Substitutions in a minibinder against a Flavobacteriaceae PsbP C-terminal domain-containing protein

The target is a PsbP C-terminal domain-containing protein from Flavobacteriaceae.

Target sequence: MKIKLLLISLIIFQFASCQSNKKSNIKEINKNGYIISYPSNLKSDESGKHGSEFLLFTEKTDSTDNFSENINLIIQNLETLNLDLNKFVEITENQIKANGNLISSERIKNNTSEFQKIIYSVPLNNFDLKFIQYDFVVNNKAYILTFTAKENEFDTYSFEMEKIMKTFKIE

Starting binder sequence: MEEEEIKEIKAILLYLIQEFIRNILYILVIGAGLDEDDIKEIRKKFSKSVPKVLDKVVDKIKDDLKKKDKEKE

Folding the sequences together gives this model.
């Protein structure tokens, strides 16, 4: 009777350890009044190079993958211009139309946020880039959250990358 | 709106547009490892549009100010 209880206890203990090791590998960036959650298989760069708050990116895994798909955040101070979201989106859409192809632009408003979702492409000589961009204007700052991929890889990544983008919150 | 205020607004908008272009070029360098010729090409493409974009945005700001003046009356 004691030996059977010991063996049962050992088995239960191993199952509990296995369950705790199945945790989703989710990391969080929480700073400067924003929060985003991302899976640990993406690399992050929070160094602030070139004015980017962060870069979340894939690794190039083989010789045919010559682009690291990425999500980046840029914050721009608007206090000197007092631009609202409508005016900021007008600037963005005009720049896109001048340099590429505006595919869609949609205002999304829910209980906690209002932003513009913009999908666009930019042709280059050797390949085309495709983007999903979320523009927020809050407290006289523009938050520009952008997923970037080569056009031929966009559909491979866009669903999962947009799930990450949808976790972005401004407090 | 005075001409000097319009020049100041243009200068600030130009800075914002150029900062956005610079950040996109940096992300493309990291993401794609573009060589100097590719980076020059992309920079030229984006930069050619800047005056046109700037003029359109300034015209929209002027129009919005006219609407606000009418609404005050």
């Amino acid at each position: 009777m004691k030996i059977k209880l010991l063996l049962i206890s050992l088995i239960i203990f191993q199952f509990a350890s296995c369950q705790s090791n199945k945790k989703s590998n989710i990391k969080e960036i929480n700073k400067n009044g924003y929060i985003i959650s991302y899976p640990s298989n993406l690399k992050s760069d929070e160094s602030g190079k070139h004015g980017s708050e962060f870069l979340l990116f894939t690794e190039k895994t083989d010789s045919t993958d010559n682009f690291s798909e990425n999500i980046n955040l840029i914050i721009q101070n608007l206090e000197t211009l007092n631009l609202d979201l409508n005016k900021f989106v007008e600037i963005t859409e005009n720049q896109i139309k001048a340099n590429g192809n505006l595919i869609s632009s949609e205002r999304i408003k829910n209980n906690t946020s209002e932003f513009q979702k913009i999908i666009y492409s930019v042709p280059l000589n050797n390949f085309d880039l495709k983007f999903i961009q979320y523009d927020f204007v809050v407290n006289n700052k523009a938050y520009i959250l952008t997923f970037t991929a080569k056009e031929n890889e966009f559909d491979t990544y866009s669903f999962e990358m947009e799930k990450i983008m949808k976790t972005f919150k401004i407090e | 709106m005075e001409e000097e205020e319009i020049k100041e607004i243009k200068a600030i908008l130009l800075y914002l547009i150029q900062e956005f272009i610079r950040n996109i070029l940096y992300i493309l360098v990291i993401g794609a490892g573009l060589d100097e010729d590719d980076i020059k090409e992309i920079r030229k493409k984006f930069s050619k549009s800047v005056p046109k974009v700037l003029d359109k945005v300034v015209d929209k700001i002027k129009d919005d100010l006219k609407k606000k003046d009418k609404e005050k009356e």

All structures and outcomes below are computed, and none rests on a measurement.

In the first step, incorporating Leu13Gln/Val53Ile/Asp64Asn into the binder is predicted to reduce affinity relative to the parent, meaning the best design so far. In the parent, Leu13 on helix 1 lies against target Leu81 and Ile91. On helix 2, Val53 rests on target Asn94 and Gln95, and Asp64 forms a salt bridge with target Lys87. The variant cannot be placed reliably, so its contacts are unknown. Putting an amide on a hydrophobic patch and removing a paired charge are both plausible costs, but neither is tested alone.

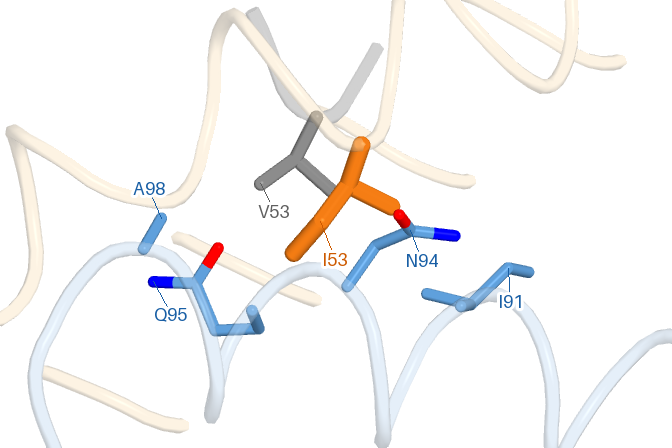
Val53Ile, with the variant laid onto the parent's pose, near target Ile91, Asn94, Gln95 and Ala98; the old side chain is gray, the new one orange and target residues blue. Each close-up shows one of several predicted models, with close polar atoms joined by dashes; the description keeps to bonds found in a majority of the models.

For the Asn23Leu/Glu41Met/Phe46Leu variant, the modelled interface binds about as well as the parent's, and the parent is kept. Leu23 packs against target Ile74, as Asn23 does. Met41 gives up the glutamate's hydrogen bond to target Asn125 and only grazes that residue. Leu46 stays on target Asn99 but exchanges Val122 for Leu124. Elsewhere, binder Ala32 gains target Phe127, while binder Arg22 loses its hydrogen bond to the target His50 backbone and binder Val57 leaves target Ile91. These positions may be tolerant, or gains and losses may cancel.

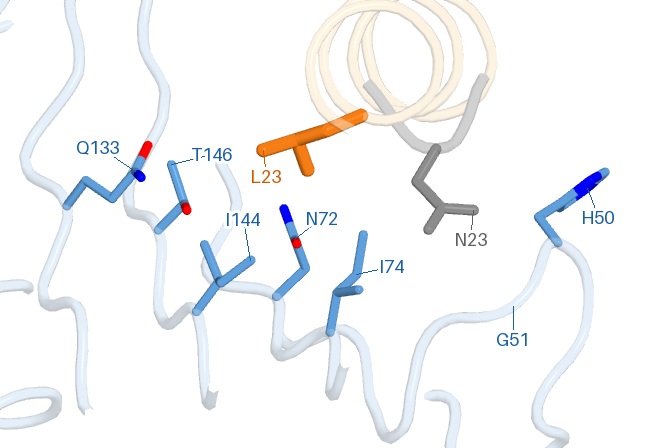
Asn23Leu, with nearby target residues including His50, Asn72 and Ile74.

Given Glu19Trp, the variant is expected to fall short of the parent in binding the target. Glu19, on helix 1, makes only marginal contact with target Gln76, and the variant yields no dependable pose. A bulky indole may not fit where a flexible, charged side chain does, although no contact establishes this.

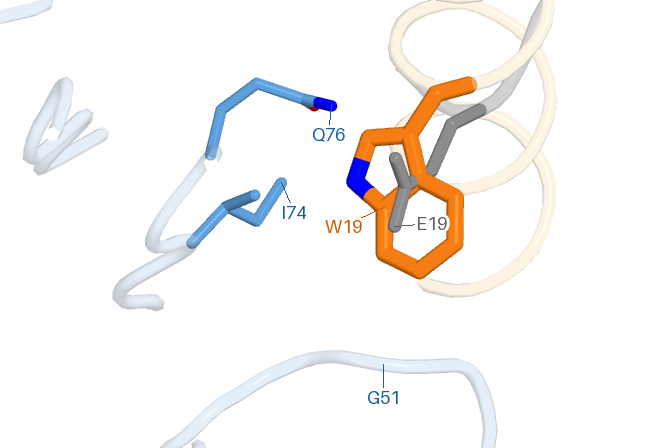
Glu19Trp beside target Gly51, Ile74 and Gln76.

Checked in silico, Phe20Leu/Leu34Tyr/Lys45Leu looks like a downgrade. In the parent, Phe20 brushes target Gln76 and Tyr120, Leu34 in the loop between the helices packs against target Phe127, and Lys45 donates a hydrogen bond to the target Pro123 backbone. A leucine side chain cannot supply that bond, and the other substitutions reshape hydrophobic side chains. The variant's placement is uncertain, and the loss cannot be assigned to any one change.

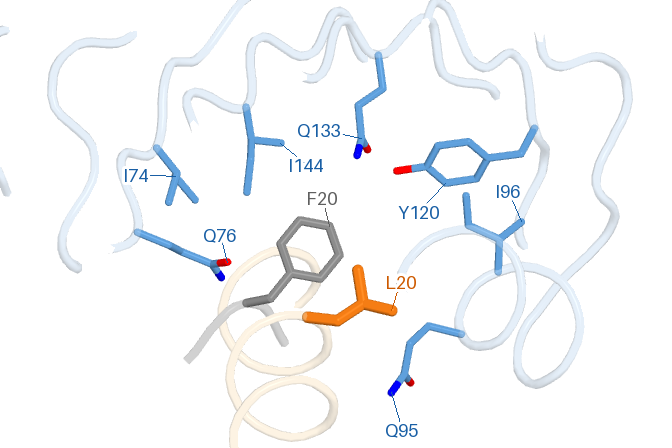
Phe20Leu, with target residues including Gln76, Gln95, Ile96 and Tyr120.

The Ile27Met variant is predicted to bind about as strongly as the parent and is not adopted. Ile27, on helix 1, lightly touches target Asn70 and Asn72. Methionine is similarly hydrophobic but unbranched and more flexible. Because the variant has no well-defined pose, the tie is weak evidence that the two are interchangeable.

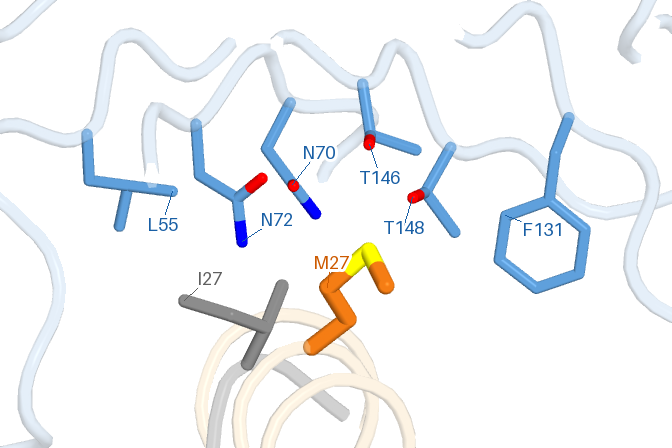
Ile27Met, with target residues including Asn70, Asn72, Phe131 and Thr148.

Incorporating Arg22Lys/Phe46Gly is predicted to lower affinity. The parent's Arg22 hydrogen bonds to the target His50 backbone, and its Phe46 covers target Asn99 and Val122. Lysine keeps the charge but has different reach and bonding geometry, whereas glycine removes the packing side chain and tends to destabilize a helix. The earlier leucine variant suggests that position 46 can manage without a ring but may still need bulk. With paired substitutions and no trustworthy pose, this remains an inference.

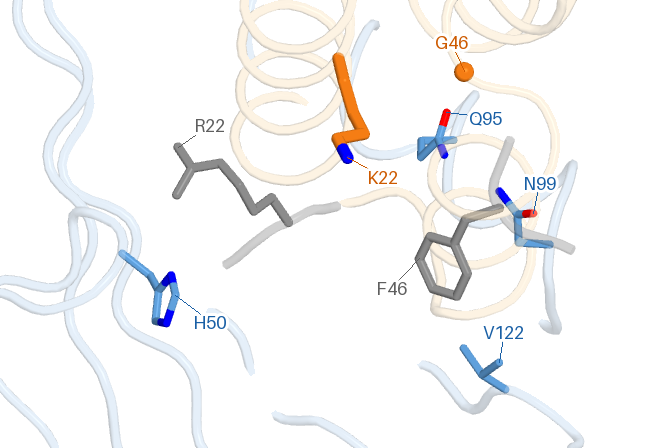
Arg22Lys/Phe46Gly, laid onto the parent's pose, with target His50, Gln95, Asn99 and Val122.

For the Tyr15Pro variant, the interface is computed to bind better, and this design becomes the parent. Neither residue at this helix 1 position holds a steady contact with the target, and the only gain is distant, between binder Ala32 and target Phe127. Proline usually bends or breaks a helix and might alter how this one sits, but the contacts do not explain the improvement.

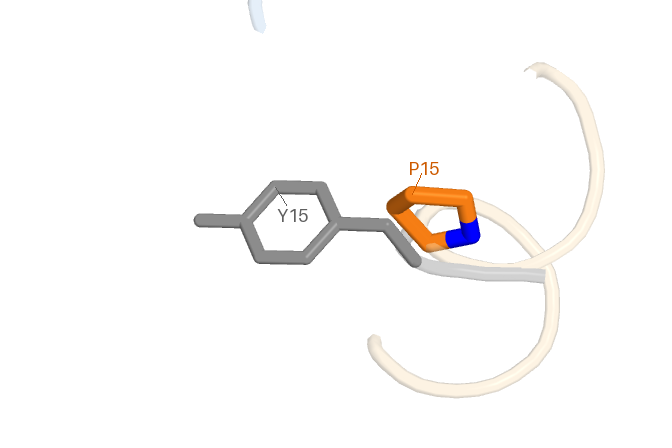
Tyr15Pro, with no target residue close enough to be drawn.

Given Phe20Gln/Ser49Leu, predicted binding falls far short of the parent's. In the current parent, Phe20 is seated against target Gln95, Ile96 and Tyr120, and Ser49 on helix 2 hydrogen bonds to target Asn99. The variant, which has no reliable pose, trades an aromatic ring for a polar amide and a small hydroxyl group for a larger nonpolar side chain. Either mismatch could account for the large loss.

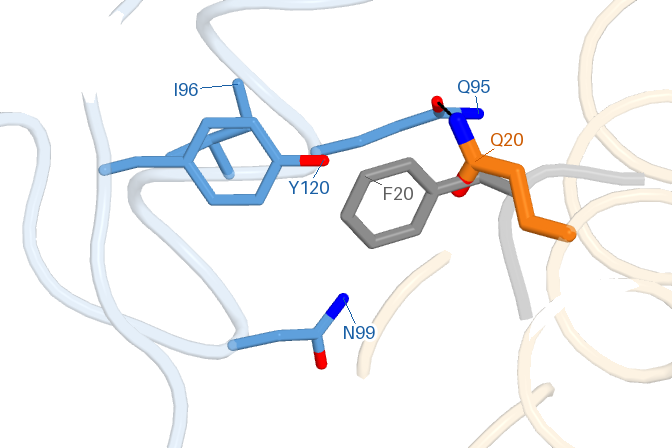
Phe20Gln near target Gln95, Ile96, Asn99 and Tyr120.

Checked in silico, Leu16Ile looks like an upgrade and is carried forward. Leu16, on helix 1, contacts target Gln76 and Leu78, while Ile16 retains only Gln76 in this model. The side chain keeps its size and hydrophobicity but branches closer to the backbone. A subtle gain in fit is possible, though the contacts show none.

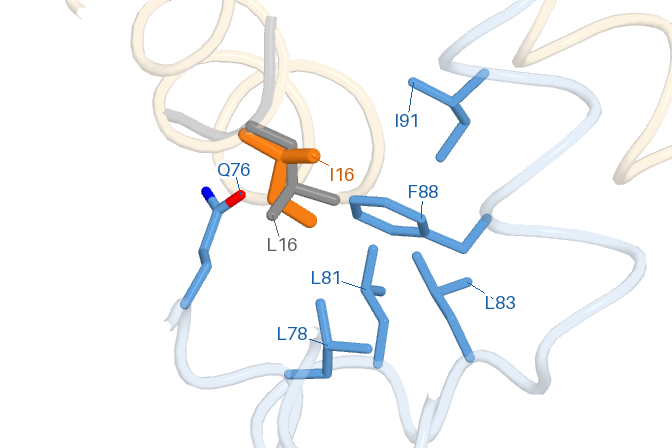
Leu16Ile, with target residues including Gln76, Leu78, Phe88 and Ile91.

The Leu28Gln variant is predicted to bind less strongly than the parent. Leu28, late in helix 1, nests among target Leu124, Phe127 and Leu129, and glutamine keeps only Leu124. New packing of binder Ile16, Ile24 and Phe46 on target Phe88, Phe131 and Asn99, respectively, does not compensate. This hydrophobic cluster probably suits leucine because it offers an amide no side-chain hydrogen-bonding partner.

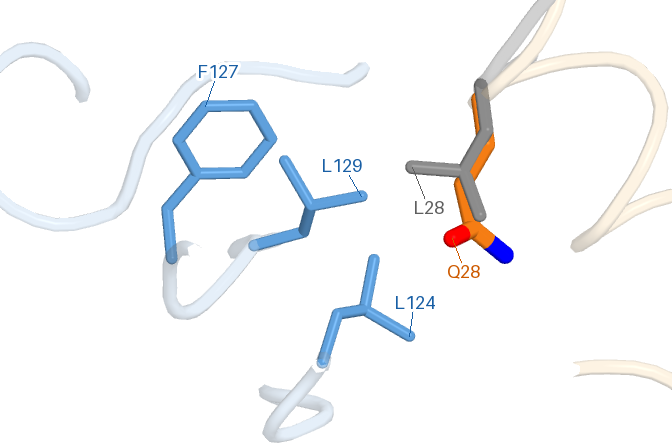
Leu28Gln facing target Leu124, Phe127 and Leu129.

Incorporating Ile30Val/Gly31Ala is predicted to boost affinity, and the variant becomes the parent. Both positions lie near the end of helix 1. Val30 preserves the isoleucine's packing on target Leu55. Ala31 keeps the glycine's backbone-to-backbone hydrogen bond with target Ser68 and adds packing against target Phe67 and Ser68. Binder Ile27 also gains target Asn72, and binder Phe46 gains target Asn99. The added methyl group may fill a small space while stabilizing the helix, but its effect is not separated from that of Val30.

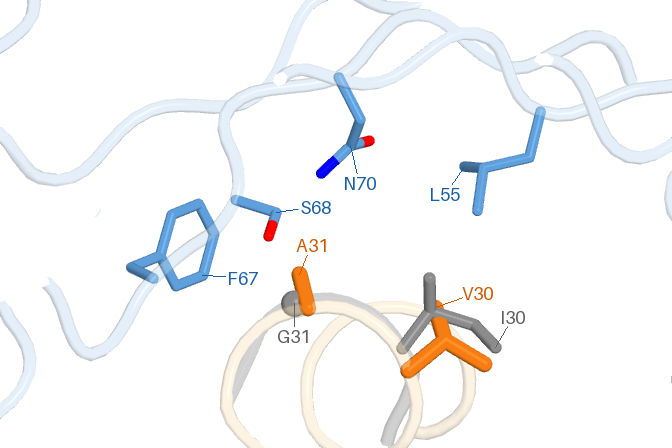
Ile30Val/Gly31Ala with target Leu55, Phe67, Ser68 and Asn70.

For the Met1Gly/Ile12Gly/Ile17Leu variant, the modelled interface binds better, and all three substitutions are retained. Position 1 has no persistent target contact before or after. On helix 1, Gly12 reduces the isoleucine's packing on target Thr80 and Leu81 to a light touch. Leu17, like Ile17, packs on target Gln95 and hydrogen bonds to it through the binder backbone. Binder Ile42 gains contact with target Leu124. Leucine favors a helix more than isoleucine does, and less bulk at position 12 might let the helix settle, but the source of the gain is unresolved.

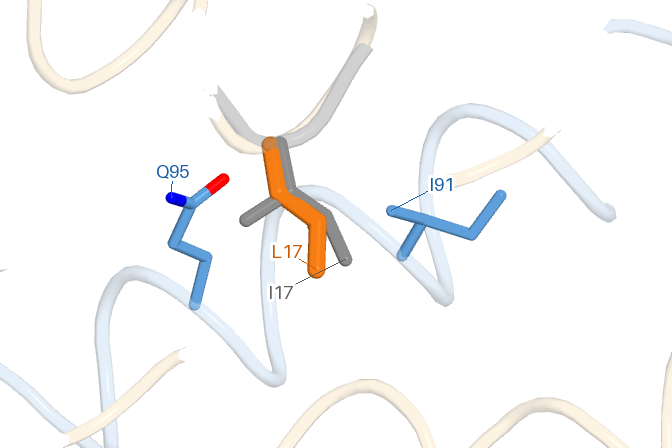
Ile17Leu beside target Ile91 and Gln95.

Given Lys56Val, the variant is expected to roughly equal the parent, which stays in place. Both side chains at this helix 2 position only skim target Asn94, so neither charge nor length appears to matter much here. A new hydrogen bond from binder Lys45 to the target Pro123 backbone brings no evident benefit.

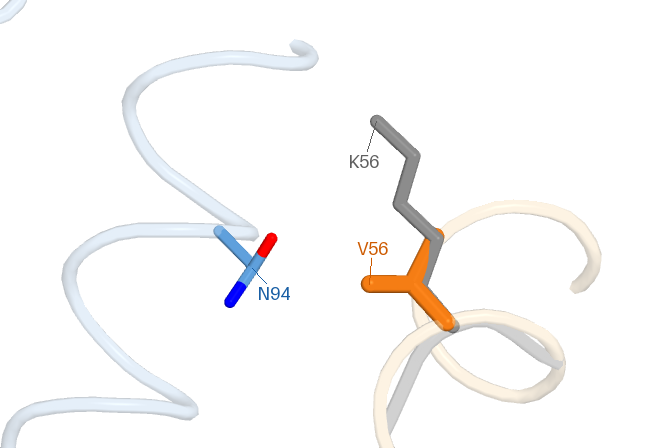
Lys56Val beside target Asn94.

Checked in silico, Pro15Glu/Tyr26Met/Ser49Asn looks like a wash and is not carried forward. Pro15 by now makes a backbone hydrogen bond to target Gln76, and Glu15 keeps it. Met26 remains on target His50 but exchanges the tyrosine's contact with target Ser52 for Leu55. Asn49 preserves the bond to target Asn99, and both packs on target Ala98 and hydrogen bonds to its backbone. Binder Ile16, Ile27 and Val30 gain target Ile91, Phe67 and His50, respectively. Against this, binder Arg22 loses its bond to target His50, and binder Asn23 loses its bond to target Asn72 and its packing on Ile74. The changes may offset one another.

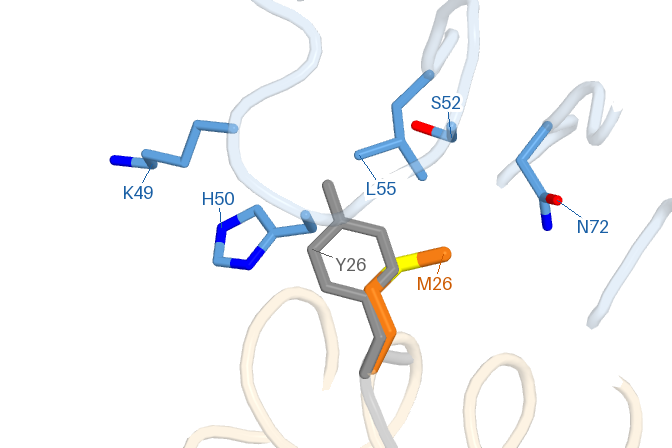
Tyr26Met with target Lys49, His50, Ser52, Leu55 and Asn72.

The Phe20Gly/Ile42Val variant is predicted to bind far less strongly than the parent. Gly20 loses the ring's packing on target Ile96 and Tyr120 and scarcely reaches Gln95, whereas Val42 on helix 2 still rests on target Leu124. Gains by binder Ile24, Leu34 and Lys45, with target Phe131, Phe127 and the Pro123 backbone, do not rescue it. The missing ring is the likelier cause, since every variant lacking Phe20 fares worse, although each also carries other substitutions.

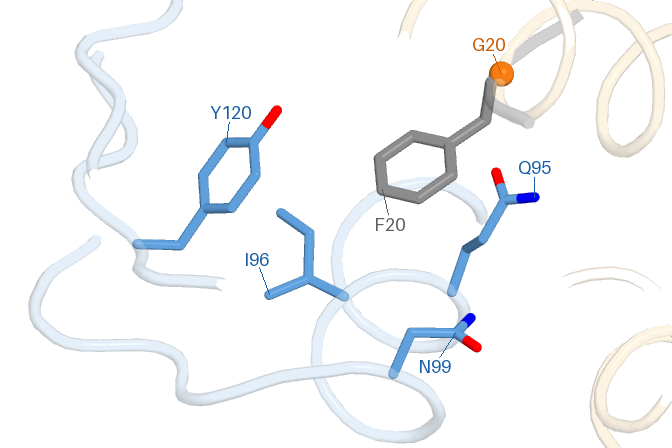
Phe20Gly near target Gln95, Ile96, Asn99 and Tyr120.

The best design overall carries Met1Gly/Ile12Gly/Tyr15Pro/Leu16Ile/Ile17Leu/Ile30Val/Gly31Ala. It is predicted to bind far better than the starting design, and its interface is modelled with confidence.

Final binder sequence: GEEEEIKEIKAGLLPILQEFIRNILYILVVAAGLDEDDIKEIRKKFSKSVPKVLDKVVDKIKDDLKKKDKEKE

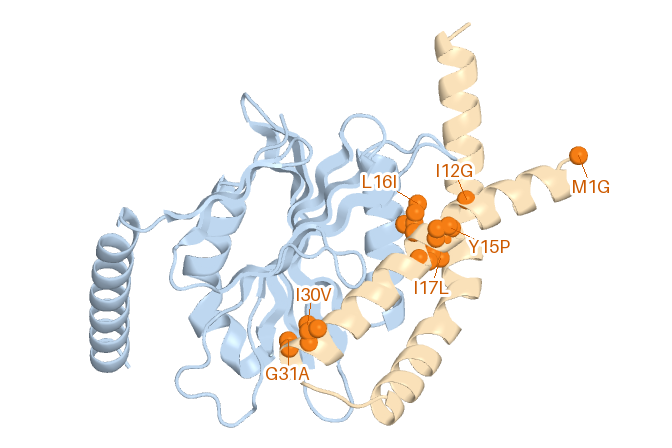
The final complex, with the target pale blue, the binder pale orange and side chains that differ from the start as orange spheres.

For this target, the predictions favor hydrophobic side chains along binder helix 1. These are Leu13 on target Leu81 and Ile91; Ile16 on target Gln76, Leu78 and Phe88; an aromatic Phe20 on target Gln95, Ile96 and Tyr120; and Leu28 in the cluster of target Leu124, Phe127 and Leu129. A small alanine at binder position 31 fits against target Phe67 while its backbone bonds to target Ser68. Binder Pro15 is favored over tyrosine, though proline does not appear essential.

On helix 2, the predictions favor hydrophobic bulk at binder position 46, near target Asn99 and Val122, and a compact polar residue at position 49 to bond with target Asn99. Binder Val53, Val57 and Ile61 line the target helix from Lys87 to Gln95, and binder Lys60 and Lys68 pair with target Glu90 and Asp84. Binder position 56 appears permissive. The clearest substitutions to avoid are tryptophan at 19 and glutamine at 28. Replacing Phe20 accompanies the largest predicted losses, and glutamine at 13, glycine at 46 and leucine at 49 are also suspect, although these are tested only in combination.